# Editing a nanobody against a putative Se/S carrier protein-like domain

The starting design is a nanobody (VHH) modelled with its CDR loops and part of its framework lying along the C-terminal helix and neighbouring strands of its target, a putative Se/S carrier protein-like domain-containing protein from Oscillospiraceae. Structures and outcomes here come from computation, not measurement. Residues are numbered sequentially along each chain, not by an antibody scheme.

Target sequence: MGKSYLIIAKNTGQMMLVDKIMRDNGIKTEIVPAPPRPGMACTKAVKISDSGLSLGKQLLSEKKVEVNSIVADEALVLGAFINSKLN

Starting nanobody: DVQLQESGGGSVQAGGSLTLSCTASGLNVDNLFMGWYRQAPGKERELIATITPFGEAYYKDSVQGRFIITRDNTGDNTKSTVTLQMNRLKPEDTAVYYCNTYDVDTKEETWGQGTRVTVSS

In silico complex, binder last:
């Protein structure tokens, strides 16, 4: 499957912790530019595939790591498309 | 299933302001695009503002600069509230305003019941 999810951390320290937790547990990660958003300090997001999503969420919950959000990667493409249709 | 609760609206004189609110409830609201369409009598329903799962807002030119959409999610990600602040209202803004959500993960779309906004001269 080509489906991916972006883990949006609250800050850079949390982003690095999320990355480490995933990698230490066999979930492949990619560090990618985070989508622009108001008030966010971290410019990077942790990308994982859908095959790691269920375990990834469980690990974050067990370690009490509360990230900002976990969002399907498709949201990036769809947002740009919707904006092009508004005008 | 996403459930929507709309509030706000009413009547105002031209130049005034109104605030619309829409709360989406579900198992995971992180993947929702949320926004408003409006429909004036005899016109087609049109998308006027949307806010992405990431919090980025997009506006139709006719409302850009006058309307502000913002979003706040609960920490457990089961509720998301969007607010549409409508400033410098004009008679042509008179319409029924519909909250809309689109879940980018499930592809499900949900519509609110509509909120009437009347702007008089």
């Amino acid at each position: 499957m080509g489906k991916s999810y972006l883990i949006i951390a609250k800050n850079t320290g949390q982003m690095m912790l999320v990355d480490k937790i995933m990698r230490d547990n066999g979930i492949k990660t990619e560090i990618v530019p985070a989508p622009p958003r108001p008030g966010m300090a971290c410019t990077k997001a942790v990308k994982i595939s859908d095959s790691g999503l269920s375990l990834g969420k469980q690990l974050l919950s067990e370690k009490k790591v509360e990230v900002n959000s976990i969002v399907a990667d498709e949201a990036l493409v769809l947002g740009a498309f919707i904006n092009s249709k508004l005008n | 299933d996403v459930q929507l609760q709309e509030s706000g609206g009413g009547s105002v004189q031209a130049g005034g302001s109104l605030t619309l609110s829409c709360t989406a409830s579900g198992l995971n609201v992180d993947n929702l695009f949320m926004g408003w369409y409006r429909q004036a009598p005899g016109k087609e329903r049109e998308l006027i503002a949307t806010i992405t799962p990431f919090g980025e807002a997009y506006y139709k030119d006719s409302v850009q600069g006058r309307f502000i959409i913002t979003r706040d999610n609960t920490g457990d990600n089961t509720k998301s509230t969007v607010t549409l602040q409508m400033n410098r209202l004009k008679p042509e803004d008179t319409a029924v305003y519909y909250c809309n959500t689109y879940d980018v993960d499930t592809k499900e779309e949900t519509w609110g019941q509509g909120t009437r906004v009347t702007v008089s001269s």

Binder F54 in CDR2 fills a nonpolar pocket formed by target L6, I8, P35, V71, A75 and L76, with binder P53 alongside. Binder F33, Y58, Y102 and V104 cover the helix. At the edges, binder N31 hydrogen-bonds to the backbone of target A72, binder D105 engages target K3 and Y5, and binder residues 59 to 61 hold the target's C-terminus.

Every edit is made in the binder, on the current lead, which is initially the starting design.

## Trial 1: T52L/P53Q/Y59T

With T52L/P53Q/Y59T, the binder is predicted to hold the target far less firmly. In CDR2, T52 only grazes target G79, P53 rests on target V71 and A75, and the backbone of Y59 hydrogen-bonds to target N87. The variant cannot be placed reliably. Exchanging a rigid proline for a flexible, polar glutamine may unsettle the loop, but no edit is isolated.

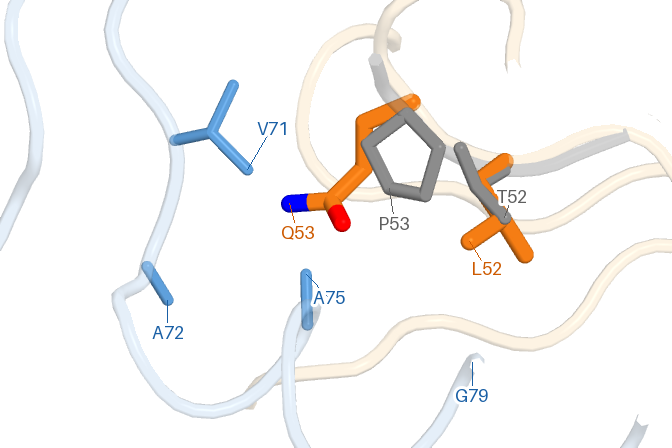
P53Q and T52L near target V71, A75 and G79, laid onto the earlier pose, with old side chains gray, new ones orange and target residues blue. Only one of the repeated predictions is pictured each time, with dashes for its possible hydrogen bonds; some don't hold up in repeat predictions, and the text doesn't count them.

## Trial 2: T52H/F54I/Y59K

With T52H/F54I/Y59K, the binder is expected to bind far less avidly, and its position becomes uncertain. Isoleucine keeps position 54 nonpolar but lacks the reach and flat face of phenylalanine, so it may underfill the pocket. Histidine adds bulk near target G79, and lysine adds charge near target N87. Any of these could contribute.

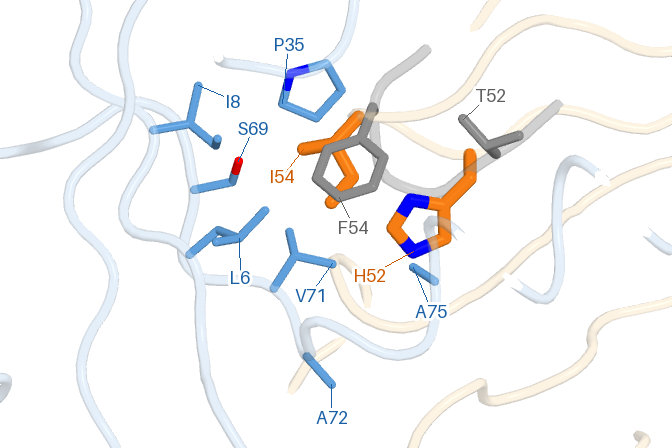
F54I and T52H near target L6, I8, P35 and V71, laid onto the earlier pose.

## Trial 3: G55D

Per the model, binding after G55D moves upward, and the variant becomes the current lead. The CDR2 glycine has no steady contact with the target, whereas aspartate brushes R37 in a target loop. The contact is light, but a negative charge near that arginine plausibly explains the gain.

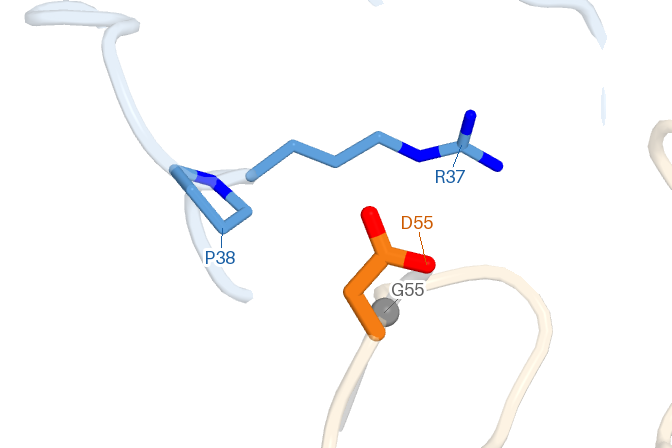
G55D beside target R37 and P38.

## Trial 4: D105E

What D105E produces is essentially unaltered predicted binding, so the edit is not kept. The longer CDR3 side chain retains its hydrogen bond and packing with target Y5, but loses the salt bridge and backbone hydrogen bond to target K3 and the contact with target A72. Elsewhere, binder N77 gains a hydrogen bond to the backbone of target N68, which may offset these losses.

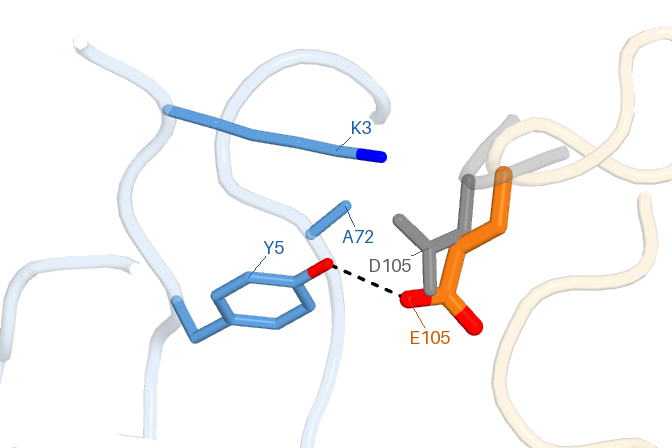
D105E with target K3, Y5 and A72.

## Trial 5: D55G/E56I/A57T

With D55G/E56I/A57T, predicted binding goes down sharply. These CDR2 edits remove the acid near target R37, replace a second acid that lies against target P35, and add a branched side chain at position 57, which has no steady target contact. No dependable binding arrangement emerges. Losing negative charge near the arginine is a possible cause.

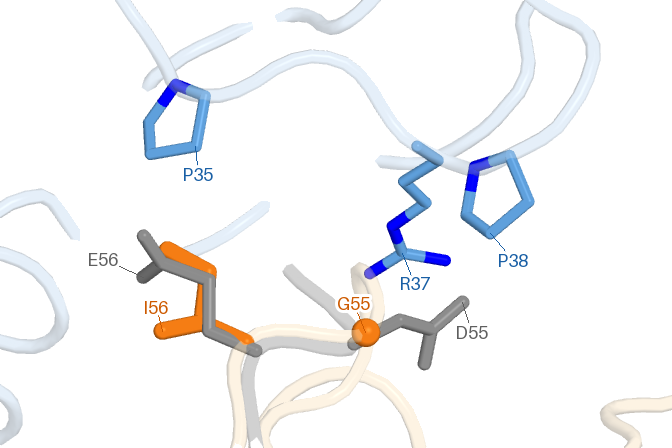
E56I and D55G near target P35, R37 and P38, laid onto the earlier pose.

## Trial 6: D30G/P53I/Y102F

D30G/P53I/Y102F falls far short of the current lead in predicted binding, and the model cannot settle on a placement. In CDR1, D30 lies against target S69 and hydrogen-bonds to the backbone of target I70; glycine removes its side chain. Isoleucine removes the proline's constraint on CDR2, while phenylalanine drops only the hydroxyl from the CDR3 ring against target L78. Their effects cannot be separated.

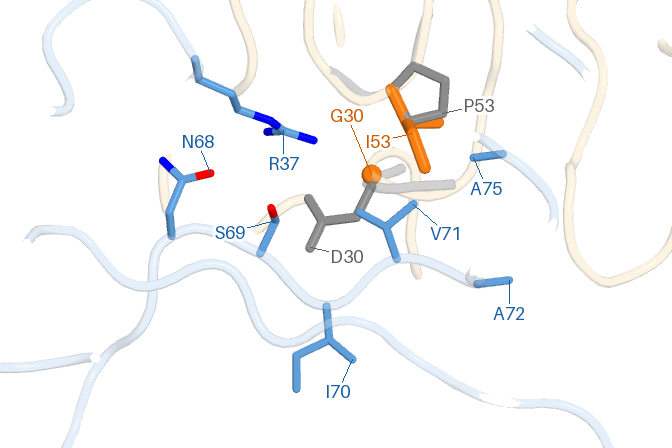
P53I and D30G near target S69, I70, V71 and A75, laid onto the earlier pose.

## Trial 7: D30Q

With D30Q, the binder is modelled as holding the target much less firmly. This edit alone leaves the binding geometry unresolved. Glutamine is longer than aspartate and uncharged, suggesting that the spot beside target S69 and I70 favors a short side chain, a negative charge, or both.

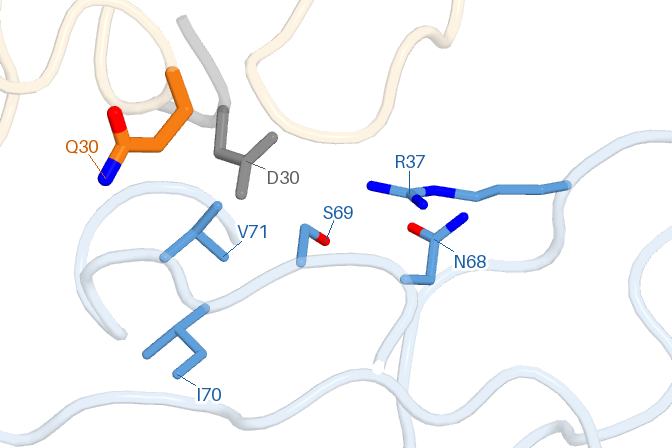
D30Q with target N68, S69, I70 and V71.

## Trial 8: N28D/Y58F/D105E

With N28D/Y58F/D105E, the binder may well bind more avidly, according to the prediction, and all three edits enter the current lead. In CDR2, F58 keeps the tyrosine's contact with target N83 and also lies against target G79, a helix position whose lack of a side chain leaves room for a ring. Position 28 in CDR1 has no steady target contact before or after. E105 again keeps target Y5 while losing K3 and A72. Since D105E alone makes little difference, the gain probably involves one or both of the other edits.

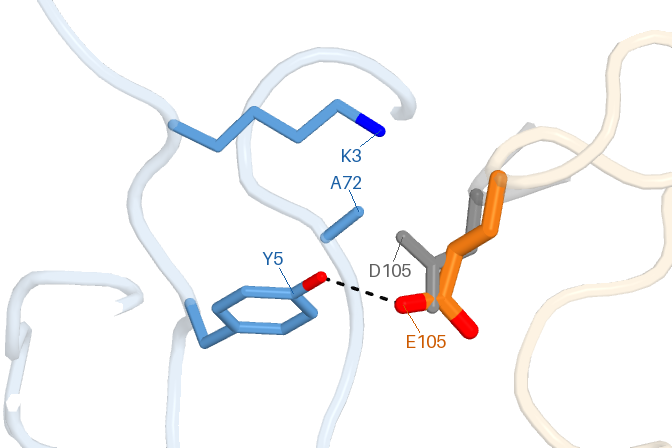
D105E with target K3, Y5 and A72.

## Trial 9: P53Y

Per the model, binding after P53Y moves steeply downward, with no trustworthy placement of the binder. Proline fits compactly against target V71 and A75 and restricts the backbone just before binder F54. Tyrosine probably needs more room than this site offers, and it gives up that restraint.

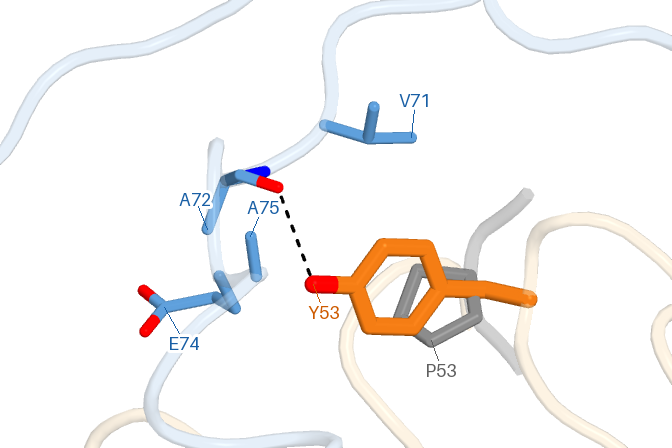
P53Y with target V71, A72, E74 and A75.

## Trial 10: P53R

What P53R produces is far weaker predicted binding, again without a well-defined complex. Arginine brings a long, charged side chain to the nonpolar patch at target V71 and A75. Glutamine, isoleucine, tyrosine and arginine differ widely, yet each appears in a much poorer variant, suggesting that proline's compact, rigid shape is what matters.

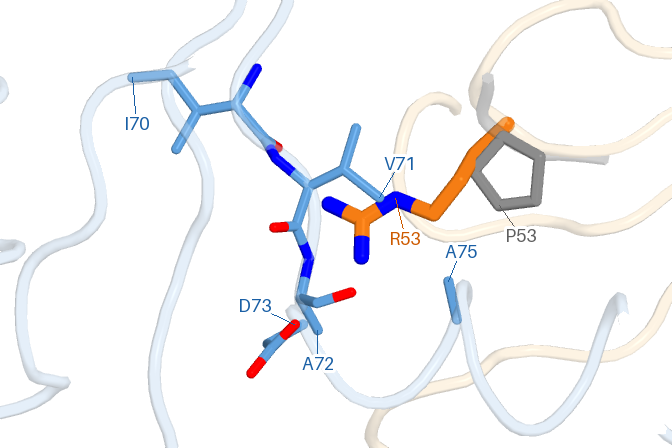
P53R near target V71, D73 and A75, laid onto the earlier pose.

## Trial 11: D55G

With D55G, predicted binding goes down by a large margin. In the current lead, D55 lies against target R37 and forms a salt bridge with it. Glycine only skims target R37 and P38, and binder K60 also loses its packing against target L86. Together with trial 3, this supports an acid at position 55, although the greater size of the effect here is not fully explained.

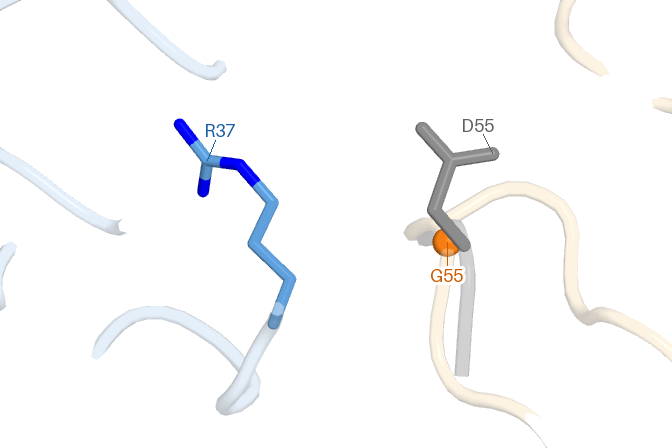
D55G beside target R37.

## Trial 12: F33L/F54Y/D55T

F33L/F54Y/D55T greatly underperforms the current lead in predicted binding, and its docking is uncertain. F33 in CDR1 spans target A75, L78, G79 and I82, a stretch of helix that leucine would likely cover less fully. Tyrosine adds a polar hydroxyl to the ring in the nonpolar pocket, and threonine cannot form the salt bridge to target R37. Each is a plausible liability.

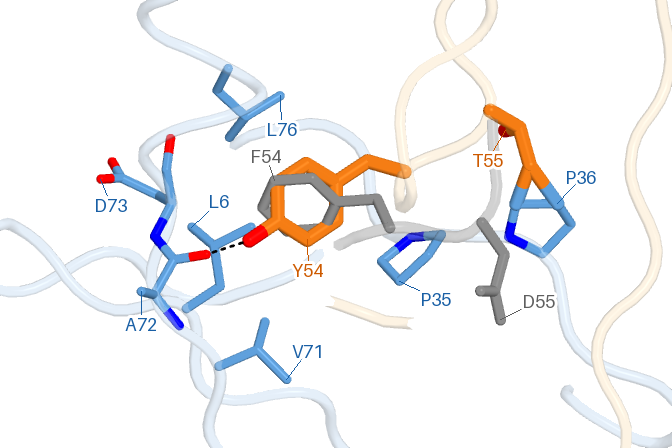
F54Y and D55T with target L6, P35, V71 and L76.

## Trial 13: F54K

With F54K, the binder is predicted to hold the target far less firmly. The pocket contacts and a backbone hydrogen bond to target R37 disappear as the binder shifts, leaving lysine against target V77. Binder N31 and Y59 lose hydrogen bonds to target I70 and N87, respectively, and binder F33 leaves target I82. The pocket presumably cannot accommodate a charge, and the ring appears to anchor the wider interface.

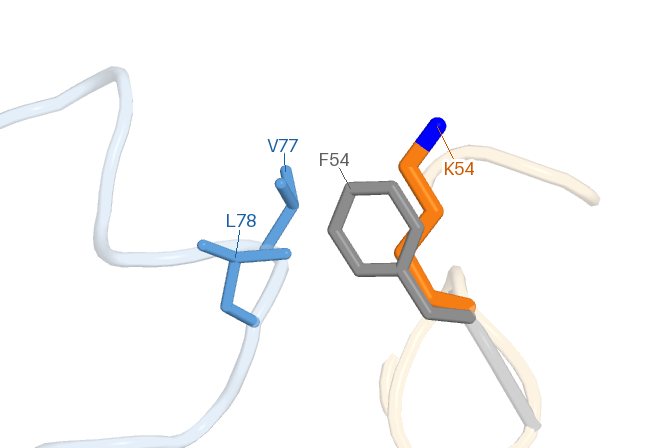
F54K near target V77 and L78, with the old binder laid onto the new pose.

## Trial 14: D30N/F33P/F58W

With D30N/F33P/F58W, the binder is expected to bind much less avidly, and no reliable complex is found. Asparagine keeps aspartate's size beside target S69 but removes its charge. Proline takes away the broad ring against the helix and may distort CDR1, while tryptophan could crowd target G79 and N83. The responsible edit is unknown.

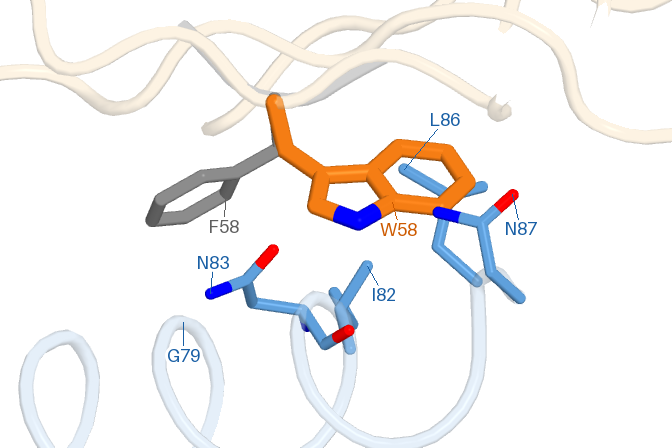
F58W near target G79, I82 and N83, laid onto the earlier pose.

## Trial 15: N31Y/F58R/Y102W

Per the model, binding after N31Y/F58R/Y102W moves far downward, leaving the binder's orientation in doubt. N31 in CDR1 touches target V71 and hydrogen-bonds to the backbone of target I70 and A72, an arrangement that a bulky tyrosine is unlikely to reproduce. Arginine replaces the ring over target G79 with a charged chain, and tryptophan enlarges the one against target L78. All three may disturb the fit.

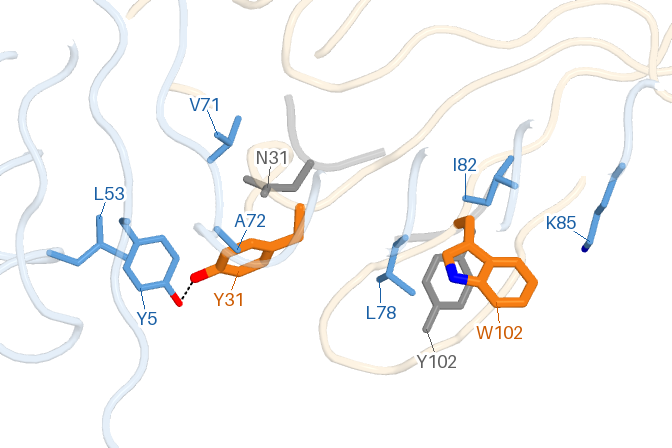
N31Y and Y102W with target V71, A72, L78 and I82.

## Trial 16: D30Y/F54I/D55P

What D30Y/F54I/D55P produces is much weaker predicted binding, with no clear placement on the target. The edits put a large ring beside target S69, shrink the side chain in the pocket and remove the charge paired with target R37. Each position has already proved sensitive to a single edit, so the losses may compound.

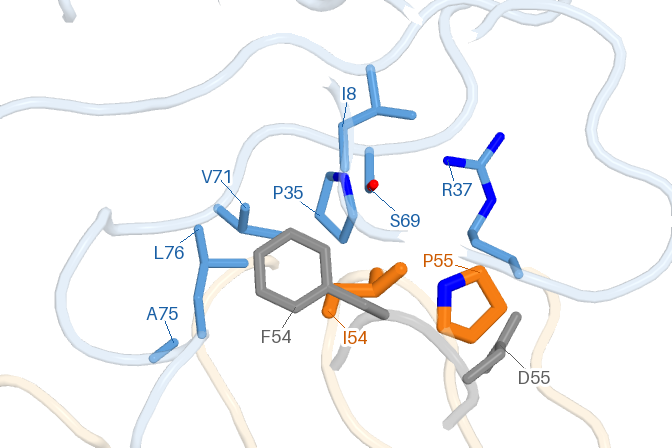
F54I and D55P with target I8, P35, R37 and V71.

## Trial 17: T50I/E56I/E105D

With T50I/E56I/E105D, predicted binding goes up, and all three edits are kept. In CDR2, T50 only grazes target I82, whereas isoleucine settles against it, extending the nonpolar cover of the helix. I56 lightly touches target P35, as glutamate does, and also P36. D105 regains the salt bridge to target K3 while keeping Y5. Elsewhere, binder D28 gains a salt bridge to target K57 and binder D55 loses its bridge to R37. Better packing may contribute, but no edit can take sole credit. E56I, also present in trial 5, is evidently tolerated in this setting.

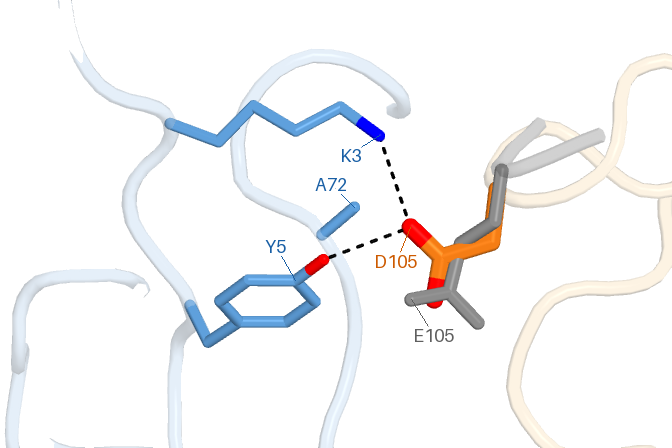
E105D with target K3, Y5 and A72.

## Final design

The design from trial 17 is the best overall, with a confidently modelled interface and far better predicted binding than the start. Its net edits are N28D/T50I/G55D/E56I/Y58F.

Final nanobody: DVQLQESGGGSVQAGGSLTLSCTASGLDVDNLFMGWYRQAPGKERELIAIITPFDIAFYKDSVQGRFIITRDNTGDNTKSTVTLQMNRLKPEDTAVYYCNTYDVDTKEETWGQGTRVTVSS

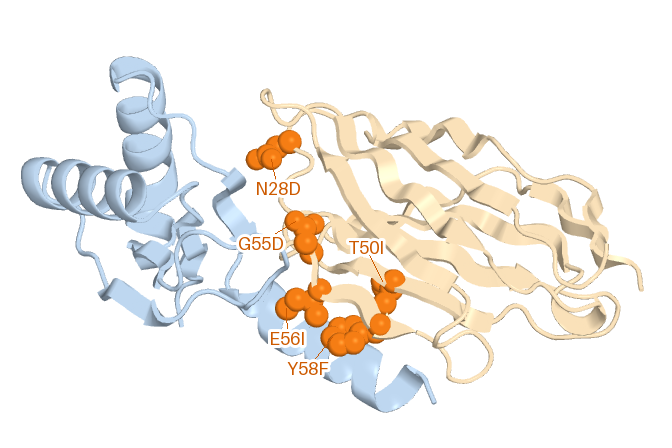
The final complex, with the target pale blue, the binder pale orange and side chains that differ from the start shown as orange spheres.

## What the target wants from a binder

The predictions favor a nonpolar core: binder F54 in the pocket around target L6, I8, V71 and L76, with a compact, rigid P53 beside it. Binder F33, I50, F58, Y102 and V104 cover the target helix with rings and branched side chains, although none is tested alone. Short polar side chains, D30 and N31, suit the exposed backbone of target I70 and A72, while binder L47 and residues 59 to 61 hold target L86 and N87.

At the rim, the predictions favor acids near the target's basic residues. Binder D28 pairs with target K57 and binder D105 with target K3, though glutamate serves about as well at 105. Single edits support D55 near target R37, even though that salt bridge is absent from the final model. Binder K107 supplies the opposite pairing, with target E74.

The clearest things to avoid, by these predictions, are a positive charge in the pocket, a large replacement for P53, a longer neutral side chain at position 30 and a return to glycine at position 55.